The target is the ribonuclease P protein component from Flavobacteriaceae: MNYRFPKEEKLKSKKCVELLFSEGAAVTKFPLRLVFIATDLPKNVPVQAGVSVAKRRFKKAVTRNHIKRLMREAYRLHKNEVFNRISTSYAFMFLYIGKQEPTFEEIDASMTRLLEKFIEKIDATNTLEN

The starting binder is a nanobody, numbered sequentially along its chain: QVQLVESGGGSVQAGGSLRLSCAASGVISKIARMGWFRQAPGKQREFVAAINIKYGNTYYADSVKGRFTITRDNAKNTMYLQMDSLKPEDTAVYYCNAVRFKRGWRVKQYWGQGTQVTVSS

The two are predicted to dock like this:
Amino acid sequence: MNYRFPKEEKLKSKKCVELLFSEGAAVTKFPLRLVFIATDLPKNVPVQAGVSVAKRRFKKAVTRNHIKRLMREAYRLHKNEVFNRISTSYAFMFLYIGKQEPTFEEIDASMTRLLEKFIEKIDATNTLEN
Amino acid sequence: QVQLVESGGGSVQAGGSLRLSCAASGVISKIARMGWFRQAPGKQREFVAAINIKYGNTYYADSVKGRFTITRDNAKNTMYLQMDSLKPEDTAVYYCNAVRFKRGWRVKQYWGQGTQVTVSS
């Protein structure tokens, strides 16, 4: 199992991020939300993912960066459950929507269920369109 | 309307090789991605390999990296999976898959009927 989160798996394109928020779908498992689109990626990866923590909710950069690190750690441990199931490439943006600084355990449990919800959503919709 | 037909499955001993083919026909101009999935008895269908039609880039499941190679012949609209160093755990029905992007997060998928690969120890 590859548990790394290398540079080529990180979402950097501003245009792609704009499309995520204008045309994307979402799944939620508090304190996380995942926004996603299906899209071509120019790298040899099935997903490019980013994380976001709003400045309005957490004013100190140290706190935001800590939450982002926890989200990335949880993602890299569970991403292969998604990579093994998807038939096309996606852009992901994970949002922290909690009001308090989380523990890793809270983030990890939420990430696990959030990714399950993502798979359920794409399976239900894409099955109907087959 | 896209039809996918797999071929090249069979039985081999561990360490052997097979080459799968997937011929695509019908309205294929909008297909963005082709790939292979496999399903062993009692298990969920799992991703094996994919190739992006526009860019040519490839992606492999970790369990097959370095052993399997996906390629495509644009002139024949045929995708291939070269499977080397086969192991008993590679035993499964292999399905060809093609994907067209629609809007946002939605896609249209097409599946072949599958071809059996059996690897004996």

All structures and effects described here are computed predictions, and real binding may differ.

The first mutant makes two changes in the binder's CDR3 loop, Arg103→Trp and Gly104→Gln. Arg103 has no stable partner, while Gly104 forms a backbone-to-backbone hydrogen bond with target Ala38. Predicted binding is much weaker than for the parent, the best design so far. The model cannot place the mutant reliably, perhaps because two bulky replacements crowd the loop against the target.

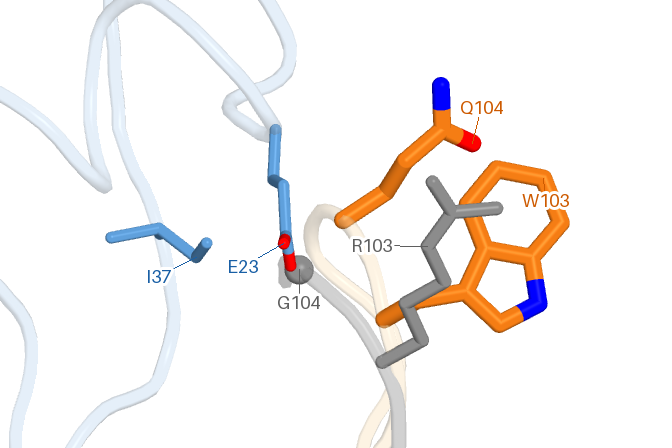
Gly104→Gln and Arg103→Trp near target Glu23 and Ile37, with old side chains gray, new ones orange and target residues blue. Dashes in these pictures mark polar contacts in a single prediction; the text counts only contacts that most of the models share.

Next come Ala32→Ser in CDR1 and Gln109→Asn in CDR3. Ala32 grazes target Asp40, and Gln109 hydrogen-bonds to target Ser87. The pair is predicted to strengthen binding, and this mutant becomes the parent. Both new residues keep the old contacts, which leaves the gain unexplained.

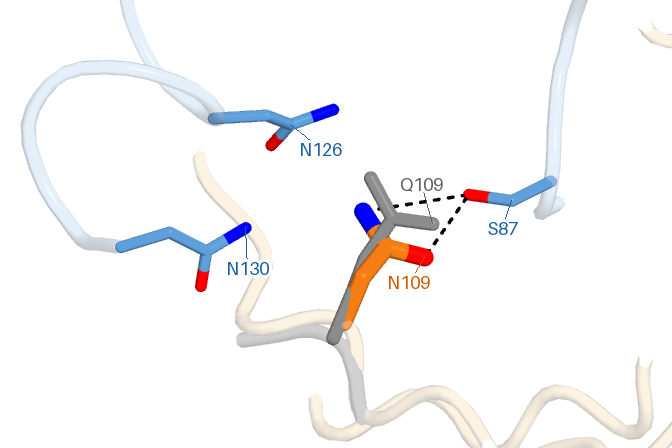
Gln109→Asn with target Ser87, Asn126 and Asn130.

Asn97→Arg and Asn109→Gly replace two CDR3 residues facing target Ser87, the first brushing it and the second hydrogen-bonding to it. This combination is predicted to be very harmful. No dependable binding arrangement emerges. Arginine may be too long for this spot, or glycine may loosen the loop.

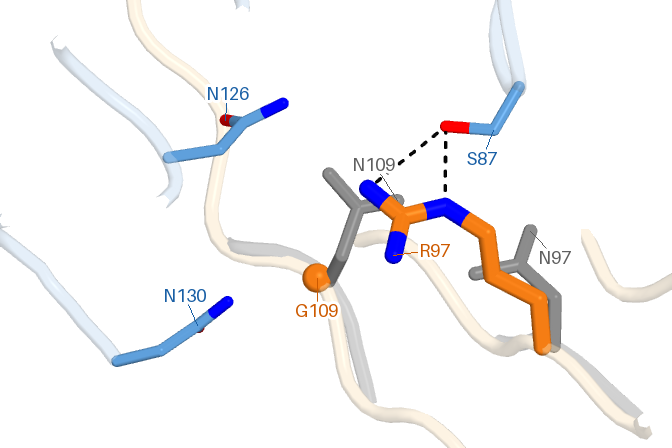
Asn109→Gly and Asn97→Arg with target Ser87, Asn126 and Asn130.

Another mutant combines Tyr55→Val in CDR2 with Lys102→Arg, Trp105→Met and Arg106→Asn in CDR3. Tyr55 rests on target Asp40, Leu41 and Pro42, and Lys102 forms a salt bridge with target Glu129. Trp105 lies against target Ala25, Phe36, Lys121, Ile122 and Thr125, the last of which Arg106 also touches. Predicted binding is far weaker, and the complex is uncertain. Losing tryptophan's broad ring is a plausible cause, though the changes cannot be separated.

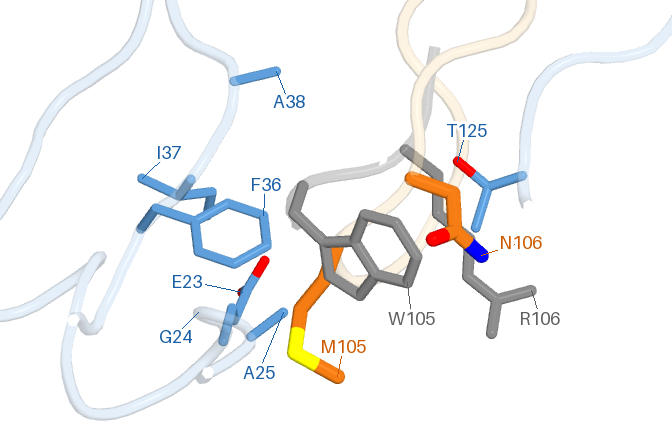
Trp105→Met and Arg106→Asn with target residues including Ala25, Phe36 and Thr125.

Tyr55→Val is then paired with Lys102→Glu, again replacing the ring on target Asp40 to Pro42 and the partner of target Glu129. The mutant is greatly inferior by the score. Neither new residue holds a contact, and binder Asn57 trades its backbone partners, target Leu41 and Lys43, for Asn44. Reversing the charge that faced Glu129 may add repulsion to the lost packing.

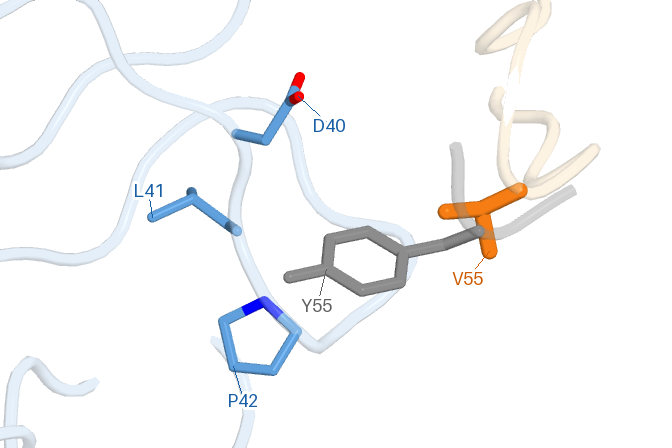
Tyr55→Val with target Asp40, Leu41 and Pro42.

Ile28→Thr and Lys30→Asp in CDR1 arrive with Arg103→Gly and Lys108→Arg in CDR3. Of the old residues, only Lys108 has a lasting contact, a hydrogen bond to the backbone of target Glu129. Predicted binding is stronger, so all four changes carry forward. Arg108 keeps that bond and the others remain unengaged. The contacts offer no explanation, although reduced positive charge might suit this lysine-rich target.

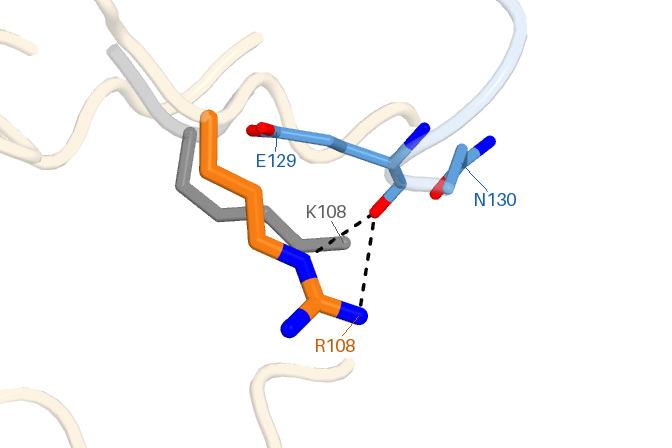
Lys108→Arg with target Glu129 and Asn130.

Tyr55→Asp and Gly104→Ser alter the binder's ring over target Asp40 to Pro42 and its backbone link to target Ala38. Together they are predicted to be harmless but no help, and the parent stays. Asp55 loses the ring's contacts, and binder Asn57 loses two hydrogen bonds. Ser104 keeps the Ala38 link and adds packing and a hydrogen bond at target Glu23. Gains may offset losses, but Tyr55 appears replaceable in this setting.

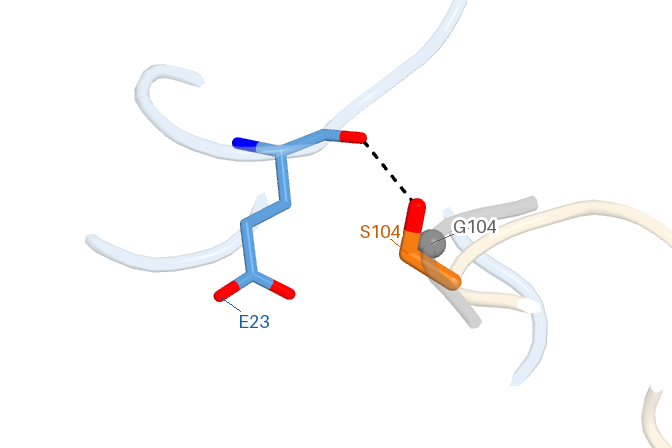
Gly104→Ser with target Glu23.

The following mutant carries Arg33→Tyr in CDR1, Lys54→Ser in CDR2, Asn97→Ser and Asn109→Arg. Arg33 leans on target Ser87 and Thr88, while Lys54 and Asn97 skim target Asp40 and Ser87 respectively. Asn109 hydrogen-bonds to target Ser87 and Asn126. These changes are predicted to weaken binding sharply. With no trustworthy complex, one can only suspect that remodelling three neighbours of Ser87 spoils the fit.

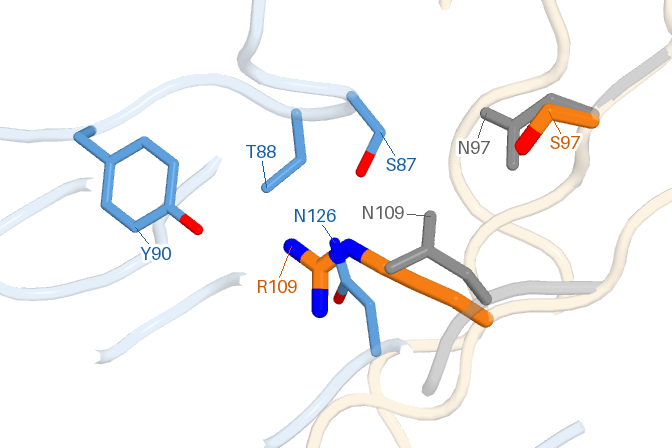
Asn109→Arg and Asn97→Ser overlaid on the parent's pose, with target Ser87, Thr88, Tyr90 and Asn126.

Gly56→Asp changes a CDR2 residue with no regular partner, and Arg108→Tyr replaces one that hydrogen-bonds to the backbone of target Glu129. The result is superior by the score and becomes the parent. Asp56 stays unengaged, while Tyr108 lies against Glu129. Binder Asn57 gains a hydrogen bond to target Pro42, and binder Val107 gains one to target Asn126 and takes over from Val99 against target Thr88. Both loops may sit better, though neither change can be credited alone.

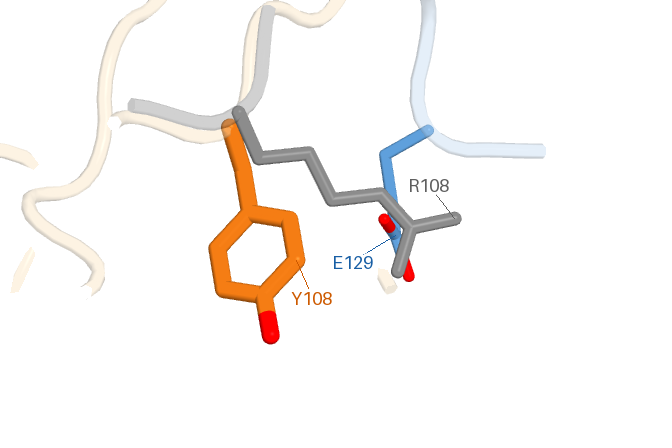
Arg108→Tyr with target Glu129.

In CDR3, Val99→Ala shrinks a side chain touching target Ser87, and Phe101→Ile replaces a ring covering target Ala38, Thr39 and Asp40. Predicted binding is essentially unchanged, and neither change is kept. Ala99 still reaches Ser87, and Ile101 retains Ala38 and Thr39. Binder Ser32 and Asn52 add contacts with Asp40, possibly compensating for losses there and at target Ile122 and Asn126.

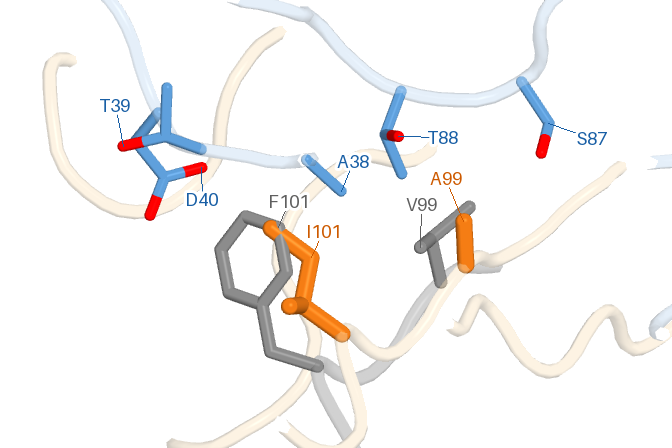
Phe101→Ile and Val99→Ala with target Ala38 to Asp40, Ser87 and Thr88.

Val107→Ile and Asn109→Leu come next. Val107 sits against target Thr88 and Asn126, and Asn109 hydrogen-bonds to target Ser87, Asn126 and Glu129. The pair is predicted to be neutral, so the parent stands. Ile107 keeps the packing but drops a backbone bond, and Leu109 simply rests on Ser87, which now hydrogen-bonds to binder Asn97. Packing and a neighbouring polar group seem able to substitute for Asn109's bonds.

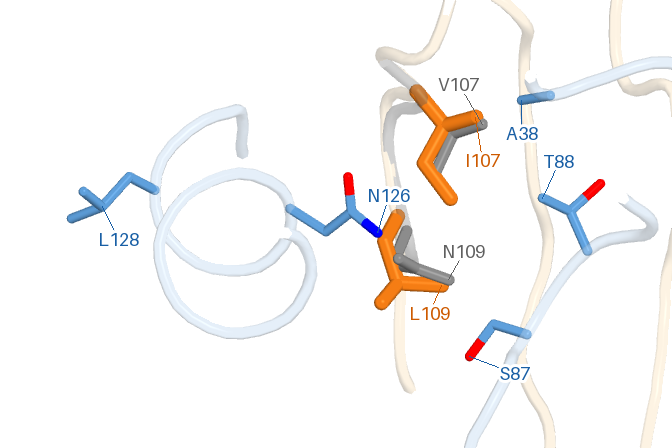
Asn109→Leu and Val107→Ile with target residues including Ser87, Thr88 and Asn126.

Tyr55→His and Gly104→Phe revisit the residue lying on target Asp40 to Pro42 and the one bonded to target Ala38. Here predicted binding is much weaker, and the binder finds no convincing position. Since position 55 has tolerated aspartate, the likelier cause is a large ring where only glycine and serine have been accommodated without cost.

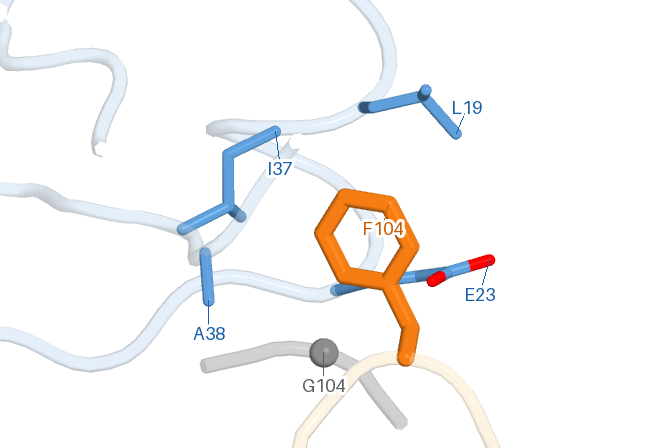
Gly104→Phe overlaid on the parent's pose, with target Leu19, Glu23, Ile37 and Ala38.

Asn57→Phe is tried with Phe101→Tyr. Asn57 hydrogen-bonds to the backbone of target Leu41, Pro42 and Lys43, and Phe101 covers target Ala38 to Asp40. The predicted effect is severely harmful. Tyr101 keeps its packing and adds hydrogen bonds to target Asp40 and Thr88, whereas Phe57 merely lies on Leu41 and Pro42. The loss probably comes from leaving that backbone without a polar partner.

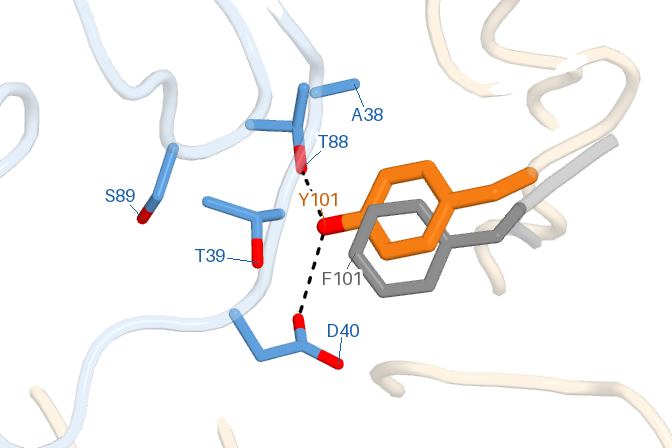
Phe101→Tyr with target Ala38 to Asp40, Thr88 and Ser89.

Thr58→Gln changes a CDR2 residue in slight contact with target Asn44. Alongside it, Trp105→Gln replaces the ring spanning target Ala25, Phe36, Lys121, Ile122 and Thr125. By the score, this mutant is far inferior. Gln58 gains a backbone hydrogen bond with Asn44, but Gln105 offers only a bond to the backbone of target Glu23. Polar contacts apparently cannot replace a ring covering a largely nonpolar patch.

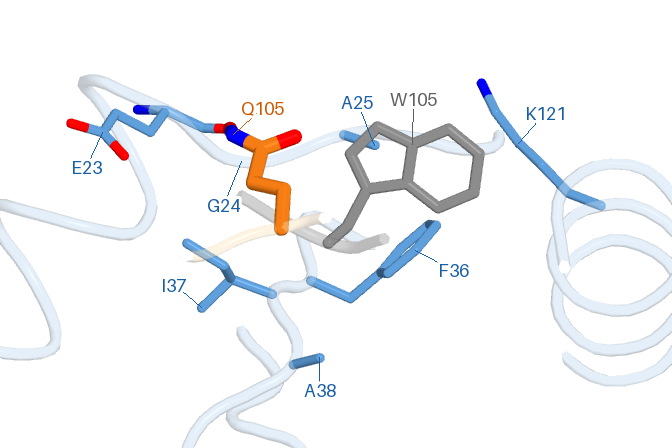
Trp105→Gln with target residues including Glu23, Ala25, Phe36 and Lys121.

Asn97→Arg, Phe101→Val, Val107→Trp and Tyr110→Val all fall in CDR3. On the target, Asn97 brushes Ser87, Phe101 covers Ala38 to Asp40, Val107 meets Thr88 and Asn126, and Tyr110 touches Glu129. The set is predicted to weaken binding greatly, and no reliable complex results. Arg97 and Trp107 may overfill their spaces while the two valines give up packing.

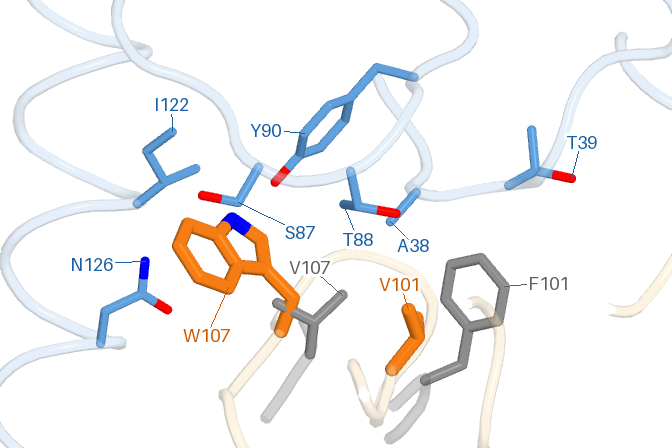
Val107→Trp and Phe101→Val with target residues including Ala38, Thr39, Thr88 and Asn126.

Asn97→Asp, Gly104→Leu, Arg106→Lys and Tyr108→Asp replace residues that meet target Ser87, Ala38, Thr125 and Glu129 respectively. Predicted binding is far weaker. Asp97 still grazes Ser87, and Leu104 keeps the Ala38 bond while touching target Glu23. Lys106 leaves Thr125, and Asp108 puts a negative charge beside Glu129. That repulsion is a likely contributor, perhaps with crowding by leucine.

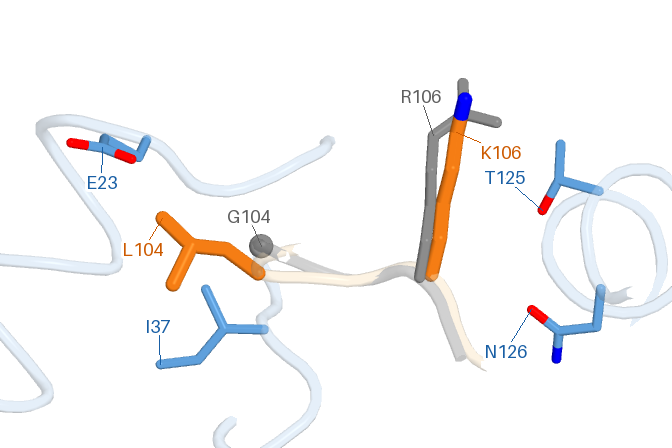
Gly104→Leu and Arg106→Lys with target Glu23, Ile37, Thr125 and Asn126.

The best design differs from the start by Ile28→Thr, Lys30→Asp, Ala32→Ser, Gly56→Asp, Arg103→Gly, Lys108→Tyr and Gln109→Asn. It has a confidently modelled interface and much stronger predicted binding: QVQLVESGGGSVQAGGSLRLSCAASGVTSDISRMGWFRQAPGKQREFVAAINIKYDNTYYADSVKGRFTITRDNAKNTMYLQMDSLKPEDTAVYYCNAVRFKGGWRVYNYWGQGTQVTVSS

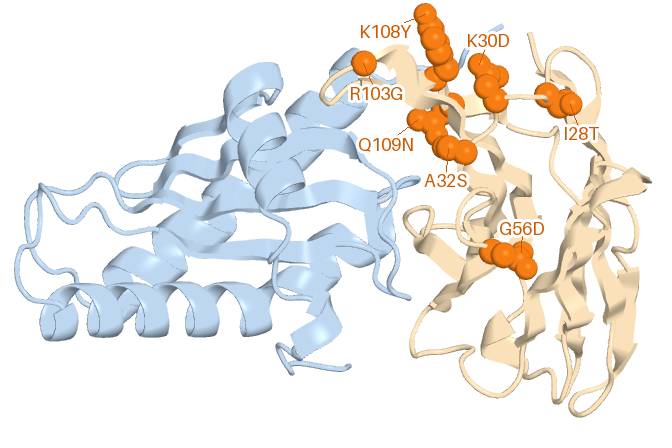
The whole final complex, with the target pale blue, the binder pale orange and changed side chains as orange spheres.

For this target, the predictions favor a large aromatic residue at binder position 105, covering target Ala25, Phe36, Lys121, Ile122 and Thr125. They favor glycine or serine at binder 104, bonded to target Ala38, and a polar residue such as asparagine at binder 57 for the backbone of target Leu41 to Lys43. Medium to large hydrophobic residues suit binder 101, compact ones suit 99 and 107, and 109 accepts asparagine or leucine. Tyrosine at binder 108 fits against target Glu129. The untested framework residues Phe37 and Phe47 also contribute, touching target Ile86 and Ser87, and Asn84, respectively.

Because every mutant combines changes, the cautions are inferences: avoid bulk at binder 104, arginine at 97, loss of the ring at 105 or the hydrogen bonds at 57, and acidic residues facing target Glu129.